# Substitutions in a minibinder against a Streptomonospora protein

The target is a septum formation-related domain-containing protein from Streptomonospora, possibly just one domain of it. Every complex here is a computed model, and every binding outcome is a prediction drawn from such models.

Target sequence: MPSTTLRPYTLRIAAMCAAAAAGLSISGCGALAALQGDDVFQLKVGDCLADELGSGEISEAATVECGQAHFGEVFASVMMDDGSYPGDSQVTTRAEEACTGEFESFIGVPYADSQLDMHMLYPTEQTWNELNDREILCIVYDPAGDTTGSLSGAGR

Starting binder, 76 residues: KLFNKNLARFKKESERYIKEKLKENGEVDIDDFYKLMKKVGGKDIKEYAEFYYNYYKDKGDKEYVKYISKLLEKLN

Here is the predicted structure of the unmutated complex.
């Protein structure tokens, strides 16, 4: 069944929780999406993303079980070396090289030849300096639509 | 974290298009190349083209640099 039904329930639960706090709030509050690990810094290799991410600075990403239909799959986490922020160009270059290399290992064909696409998430100067962020996350997805299971070894 | 949504796809589609058209026709029609890359990059097309221009210039890929330079000329 489609994974898209999970997003609307979190918003409705928040509204209902505010109205019913006196009597049955425990069951309503326990369903809040805040307990699902929406924080982008909690993403791990093997996690499946419920929805496509918006462009720009990203702090949240919702996951679902990989057996359910999902937008994409985290296939690599690559740590940059400690030190001063290297600059936007160097971080972007490192992400491109890391994710492209990991893609071929994970999927079984080079990114350039694959029917699949990828997204790269990487540090900003702010997250580098304030959160000690060094992590490049590589996410694979099928532009034809949601998939189930892992794309490891898909060869396509 | 930062996410440039179509950055990786810009590279993939530009490389694929150049390779295919050189193989098929021995040349790349810059107007058709621009139309494709505008669909891919949208409002960010110039930023992506500038990034990969410098990226491949540093790697010595003169062929890619040639066609991305022509794309950048149309964007200015």
């Amino acid at each position: 069944m489609p994974s898209t039904t999970l997003r609307p329930y979190t918003l409705r639960i928040a509204a209902m929780c505010a109205a019913a706090a006196a009597g049955l709030s425990i069951s309503g509050c326990g369903a809040l999406a805040a307990l699902q690990g929406d924080d982008v810094f909690q993403l791990k290799v093997g996690d499946c993303l419920a929805d496509e991410l918006g462009s720009g600075e990203i702090s949240e990403a919702a996951t679902v079980e990989c057996g359910q239909a999902h937008f994409g799959e985290v296939f690599a986490s690559v740590m940059m070396d400690d030190g001063s922020y290297p600059g936007d160009s160097q971080v972007t270059t490192r992400a491109e090289e890391a994710c492209t290399g990991e893609f071929e290992s994970f999927i079984g064909v080079p990114y350039a030849d694959s029917q699949l696409d990828m997204h790269m998430l990487y540090p900003t100067e702010q997250t580098w300096n304030e959160l000690n962020d060094r992590e490049i996350l590589c996410i694979v997805y099928d532009p034809a639509g949601d998939t189930t299971g892992s794309l490891s070894g898909a060869g396509r | 974290k930062l996410f440039n949504k179509n950055l990786a796809r810009f590279k993939k589609e530009s490389e694929r298009y150049i390779k295919e058209k050189l193989k098929e026709n021995g040349e790349v029609d810059i107007d058709d190349f621009y139309k494709l890359m505008k669909k891919v990059g949208g409002k960010d097309i110039k930023e992506y083209a500038e990034f990969y221009y410098n990226y491949y210039k540093d790697k010595g890929d003169k062929e890619y640099v040639k066609y991305i330079s022509k794309l950048l000329e149309k964007l200015n």

The binder lays its N-terminal loop, residues 1 to 5, between the target's E52–I58 loop and the stretch from H119 to Y122. Helix 1 continues across target Y111 to D117, while helix 3 rests F51, Y52 and Y55 against the target helix bearing T92, T93, E96 and E97. Each candidate is made from, and compared with, the best design so far, the incumbent.

## 1. N4L+R16K

N4L+R16K is predicted to destabilize the complex severely. In the binder's loop, N4 hydrogen-bonds to target Y122, which a leucine side chain cannot do, while R16 in helix 1 only grazes target A112 and S114. The lost bond is the likelier cause, but the candidate has no reliable placement and neither substitution is tested alone.

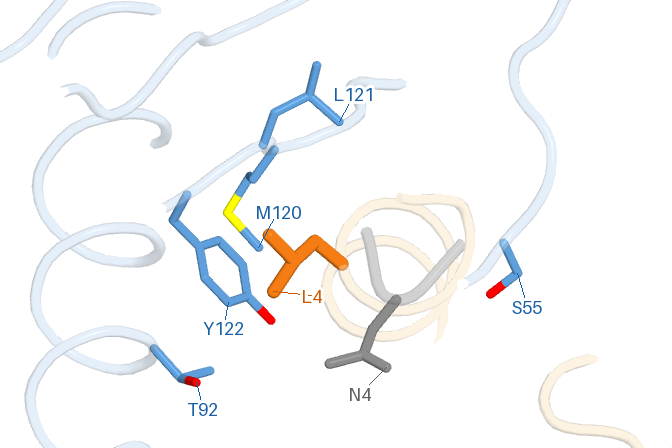
N4L laid onto the earlier pose near target M120, L121 and Y122, with the old side chain gray, the new one orange and target residues blue. Only one of the repeated predictions is pictured each time, with dashes for its possible hydrogen bonds; the discussion ignores those that don't recur across predictions.

## 2. F51S

With F51S, the binder is predicted to bind far worse. The ring of F51 in helix 3 rests against target T92, and the serine version cannot be placed with confidence. Losing so much nonpolar bulk may weaken this contact or the binder's own fold.

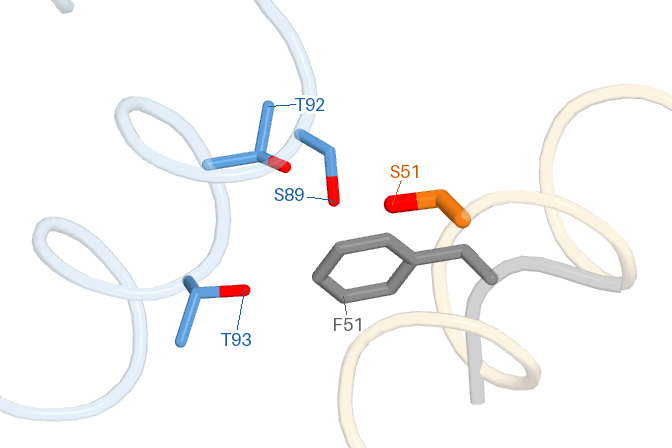
F51S with target S89, T92 and T93.

## 3. L2V

L2V leaves predicted binding about the same. Binder residue 2 keeps its main-chain hydrogen bond and packing with target Y122, exchanging contact with G56 for T124. Elsewhere, binder R16 gains a bond to the target's S114 backbone and binder F3 loses its bond to target S55. The trade appears even, and the incumbent stays.

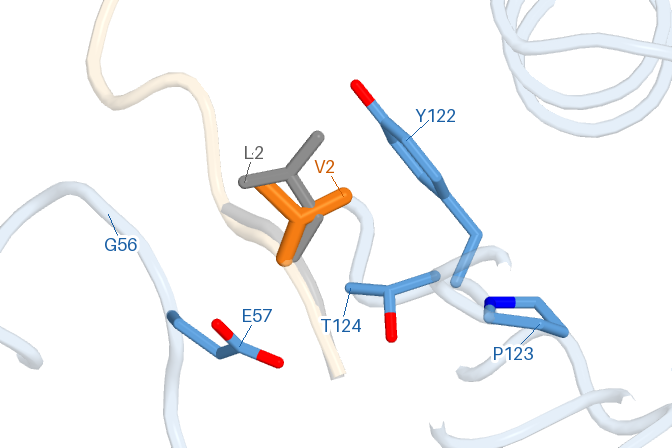
L2V with target G56, Y122 and T124.

## 4. L2F+N4R

For L2F+N4R, predicted stability is essentially unchanged. The pose, however, is different. Binder F2 leaves target G56 and Y122 for F41, Q126, T127, E130 and L131. Binder R4 takes over much of K1's former site, lying against target F41 and Y122 and forming salt bridges with D133 and E135. That acidic site seems to attract a long cation in either pose. Neither substitution is kept.

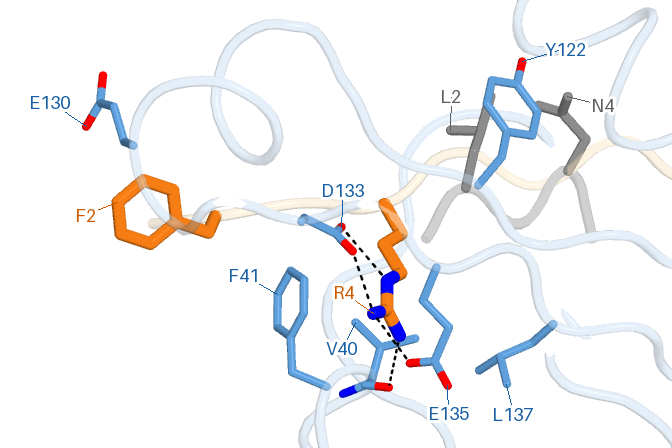
L2F+N4R, with the old binder laid onto the new pose, near target F41, Y122, D133 and E135.

## 5. K1L

K1L is predicted to destabilize the complex greatly. Binder K1 threads past target V40, F41, L121, Y122 and L137, reaching a salt bridge with D133 and a hydrogen bond to the E135 backbone. Leucine offers the hydrocarbon without the charged tip, a plausible reason why no dependable pose emerges.

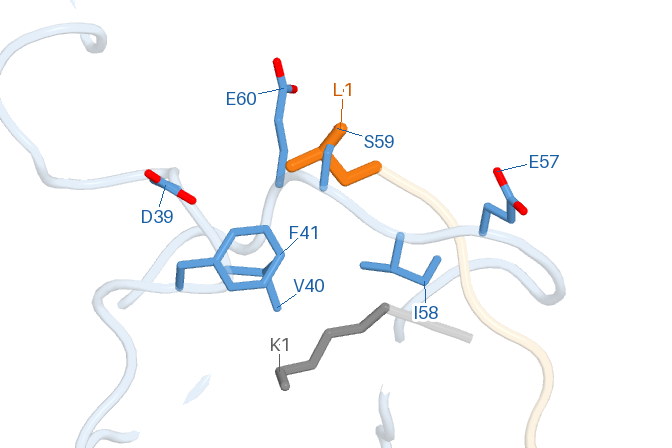
K1L laid onto the earlier pose near target V40, F41 and I58.

## 6. K5I

The K5I candidate is predicted to bind much worse. Binder K5 forms a salt bridge with target E52, and its backbone bonds to target S55 and H119. Isoleucine removes the charge and branches close to that backbone. Either could matter, but the modelled placement is too uncertain to say.

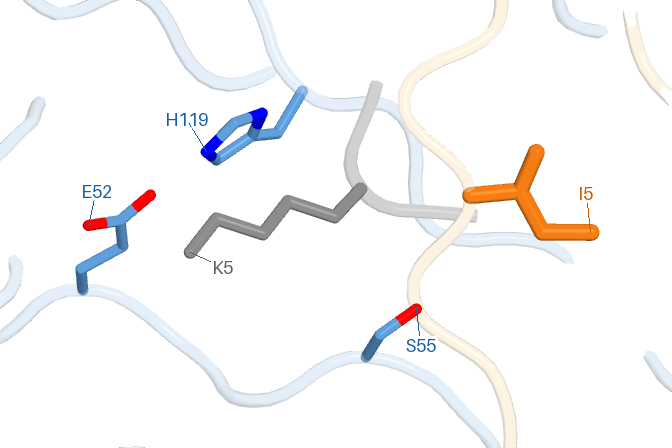
K5I laid onto the earlier pose near target E52, S55 and H119.

## 7. K1R

K1R is predicted to bind worse. Arginine preserves the charge that binder K1 presents to target D133, yet yields no trustworthy pose. Taken with K1L, this suggests that the site cares about both charge and shape, favoring lysine's compact tip at this position.

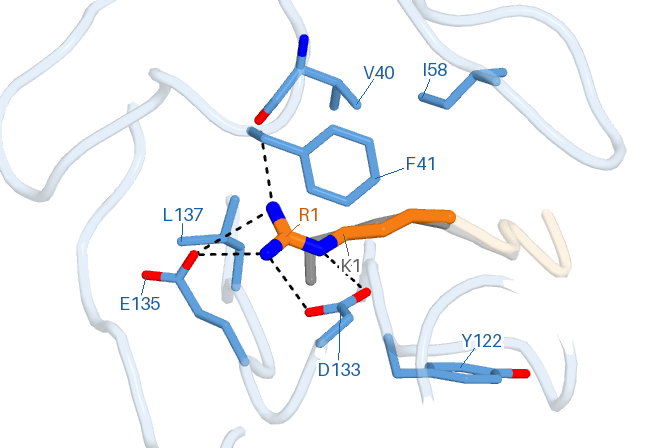
K1R with target F41, Y122, D133 and E135.

## 8. F3L

F3L is predicted to stabilize the complex. Like the phenylalanine, binder L3 nestles against target L53, H119 and L121 and bonds main chain to main chain with G56. It gives up contact with target G54 and S55, while binder K5 settles against target E52 and S55. The smaller hydrophobe may let the loop seat more comfortably. This candidate becomes the incumbent.

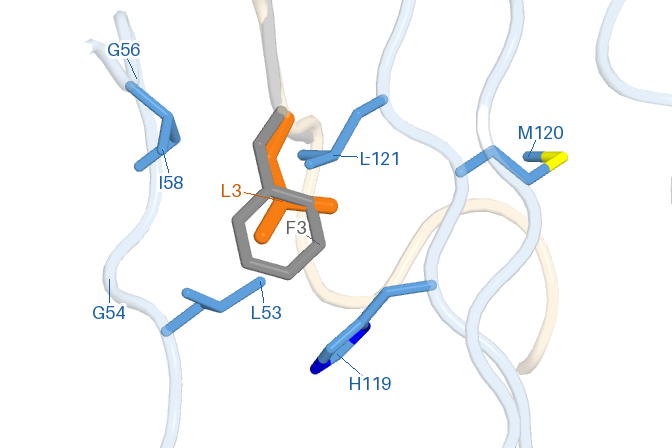
F3L with target L53, G56, H119 and L121.

## 9. L3P

L3P is predicted to bind far worse. Binder L3 supplies both nonpolar packing and a backbone hydrogen bond with target G56. Proline has no amide hydrogen and constrains the chain, so it probably disrupts this arrangement, though the model offers no firm pose to inspect.

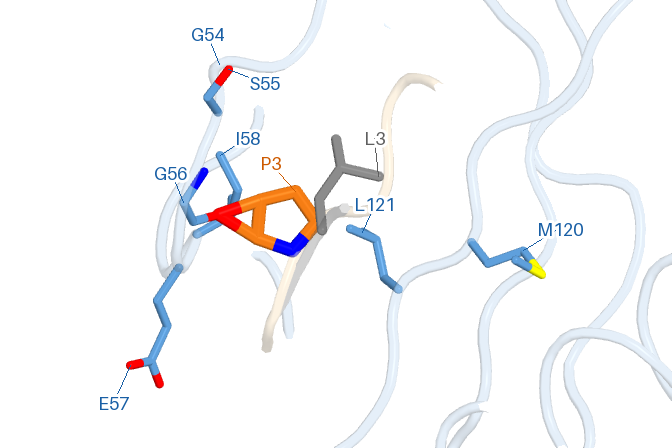
L3P with target G56, I58 and L121.

## 10. K5N

Introducing K5N is predicted to destabilize the complex. Binder N5 still touches target S55 and keeps its backbone bond to H119, but loses the bond to S55 and the salt bridge with E52. Polarity alone seems a poor replacement for lysine's reach and charge.

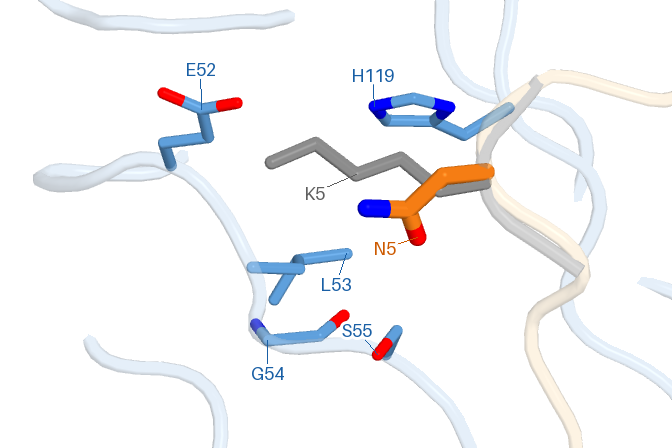
K5N with target E52, S55 and H119.

## 11. K5R+Y55K

Together, K5R+Y55K are predicted to make the binder bind worse. Binder R5 retains the salt bridge with target E52 but leans on H119 and loses S55. In helix 3, K55 trades the tyrosine's contact with target T93 for a salt bridge with E96, while binder K11 loses its own bridge there. The loop gains contacts with target I58 and M120, but binder A8 loses its bond to target Y111. The cost cannot be assigned to either substitution alone.

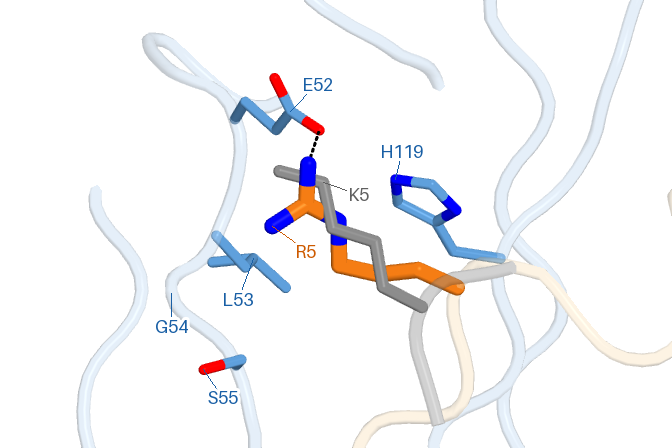
K5R with target E52, S55 and H119.

## 12. F51Y

F51Y is predicted to destabilize the complex sharply. In the incumbent, binder F51 lies against target T92 and T93. Tyrosine adds only a hydroxyl, yet the binder's position becomes uncertain. There may be no room or bonding partner for that group.

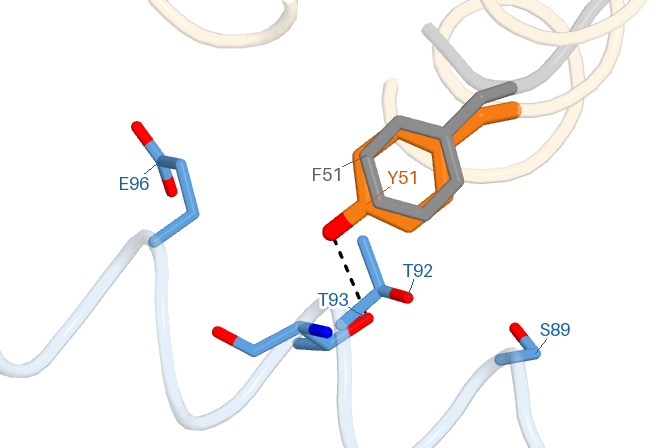
F51Y with target T92, T93 and E96.

## 13. K11E+E20K

The K11E+E20K candidate is predicted to bind far better. In helix 1, binder K11 had a salt bridge with target E96, and E11 now puts a negative charge beside that acid. Binder residue 20 makes no lasting target contact before or after. Binder L3 gains a backbone bond to target S55, but the contacts do not explain so large an improvement, and neither substitution can be credited separately. Both enter the new incumbent.

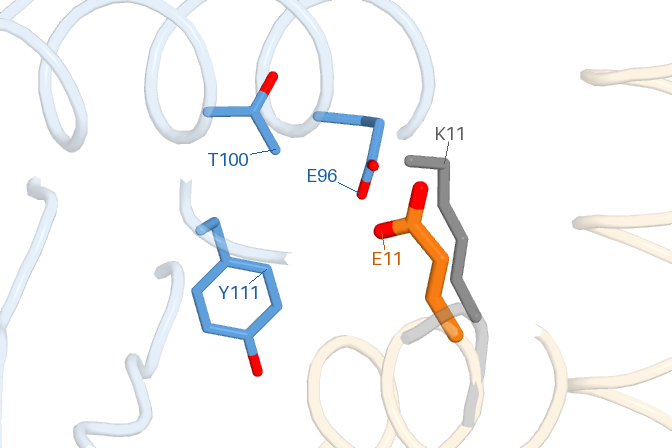
K11E with target E96, T100 and Y111.

## 14. F51Y

Repeated on the new incumbent, F51Y is again predicted to bind much worse. Binder F51 still sits against target T92 and T93, and the tyrosine version again lacks a credible pose. The apparent intolerance of the hydroxyl thus holds in both backgrounds.

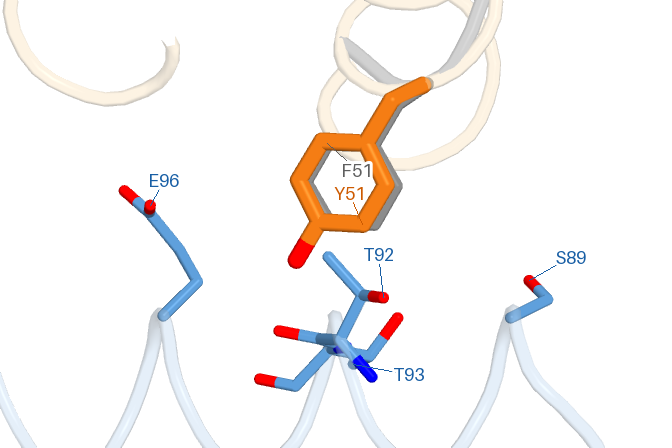
F51Y laid onto the earlier pose near target T92, T93 and E96.

## 15. L3G

L3G is predicted to destabilize the complex. Binder G3 keeps the main-chain bond with target G56 but loses the S55 bond and all packing against L53, I58, H119 and L121. Binder K5 also loosens from target E52, L53 and S55. Leucine's advantage over phenylalanine is therefore unlikely to be smallness alone, as this hydrophobic spot seems to need filling.

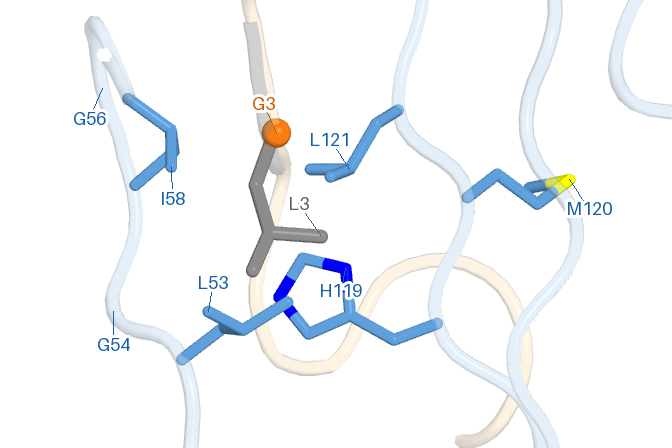
L3G with target L53, I58, H119 and L121.

## 16. K12N

With K12N, the design is predicted to bind far worse. Binder K12 in helix 1 lies along target Y111, bonds to the backbone of S114 and L116, and forms a salt bridge with D117. Asparagine is neutral and probably too short to serve this network, and no convincing placement is found.

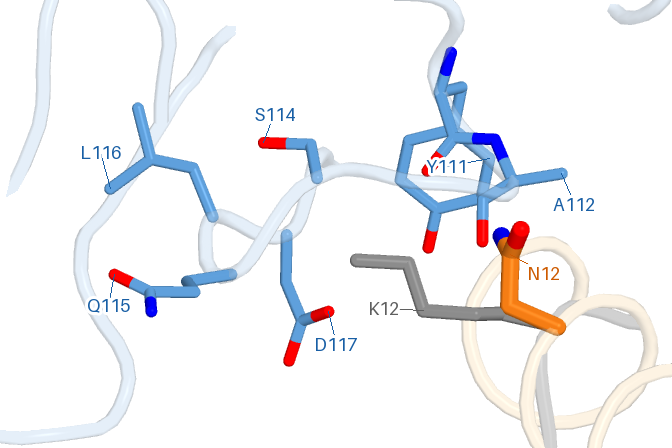
K12N laid onto the earlier pose near target Y111, S114, L116 and D117.

## 17. E11S+F51V

E11S+F51V is predicted to destabilize the complex strongly. Binder S11 replaces the unfavorable charge pairing at target E96 with a hydrogen bond, while binder V51 keeps target T92 but loses T93. In the loop, binder L3 and K5 lose bonds to target S55 and L53, respectively. The other results at position 51 cast suspicion on the valine, though this pair cannot isolate it.

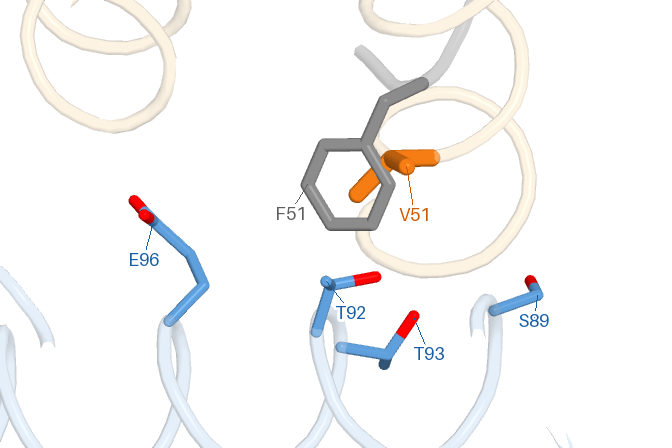
F51V with target T92, T93 and E96.

## 18. L2Y

L2Y is predicted to stabilize the complex. Binder Y2 preserves leucine's contacts with target G56 and Y122, including the main-chain bond to Y122, and extends to E57 and T124. The broad ring plausibly spans both sides of this site better than leucine or valine. In helix 1, binder K12 also gains contact with target A112, and R16 bonds to the target's D113 backbone. The substitution is kept.

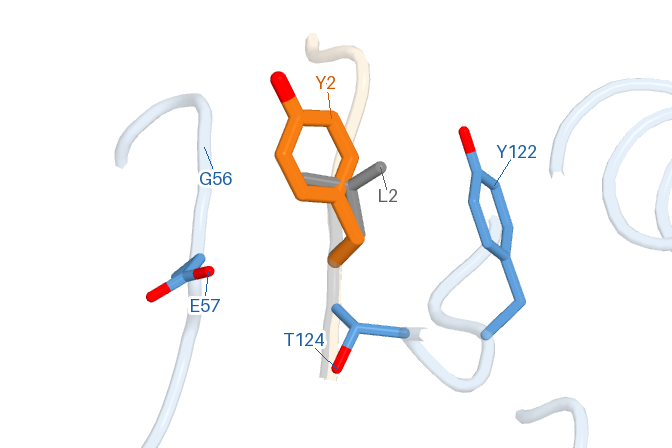
L2Y with target G56, E57, Y122 and T124.

## The resulting design

The best design carries L2Y+F3L+K11E+E20K. It is predicted to bind far better than the start, with a confidently modelled interface.

Final sequence: KYLNKNLARFEKESERYIKKKLKENGEVDIDDFYKLMKKVGGKDIKEYAEFYYNYYKDKGDKEYVKYISKLLEKLN

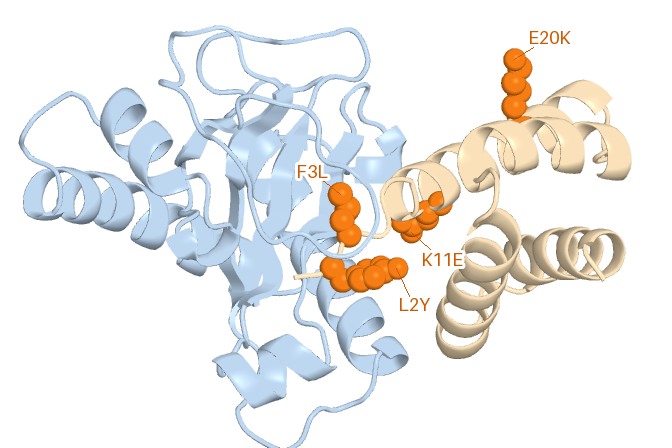
The final complex, with the target pale blue, the binder pale orange and side chains that differ from the start as orange spheres.

## What this target wants

The predictions favor an N-terminal loop held by main-chain hydrogen bonds to target G56, I58 and Y122, with closely matched side chains. Binder position 1 favors lysine reaching target D133, position 2 tyrosine spanning G56 to T124, and position 3 leucine against L53, H119 and L121. Position 5 favors lysine beside target E52. Binder N4 bonds to target Y122 and seems worth retaining, though it is never changed alone.

In the binder's helices, the models favor lysine at 12 for target D117 and the neighboring backbone, and phenylalanine at 51 against target T92 and T93. Binder E11 and K20 are supported only as a pair, for reasons that remain unclear.

The predictions argue against neutral replacements for binder K1, K5 or K12, and against proline or glycine at 3. Even conservative changes such as K1R and F51Y are disfavored, as is serine at 51. Nor is a salt bridge with target E96 a dependable guide, since the best design does without one at position 11.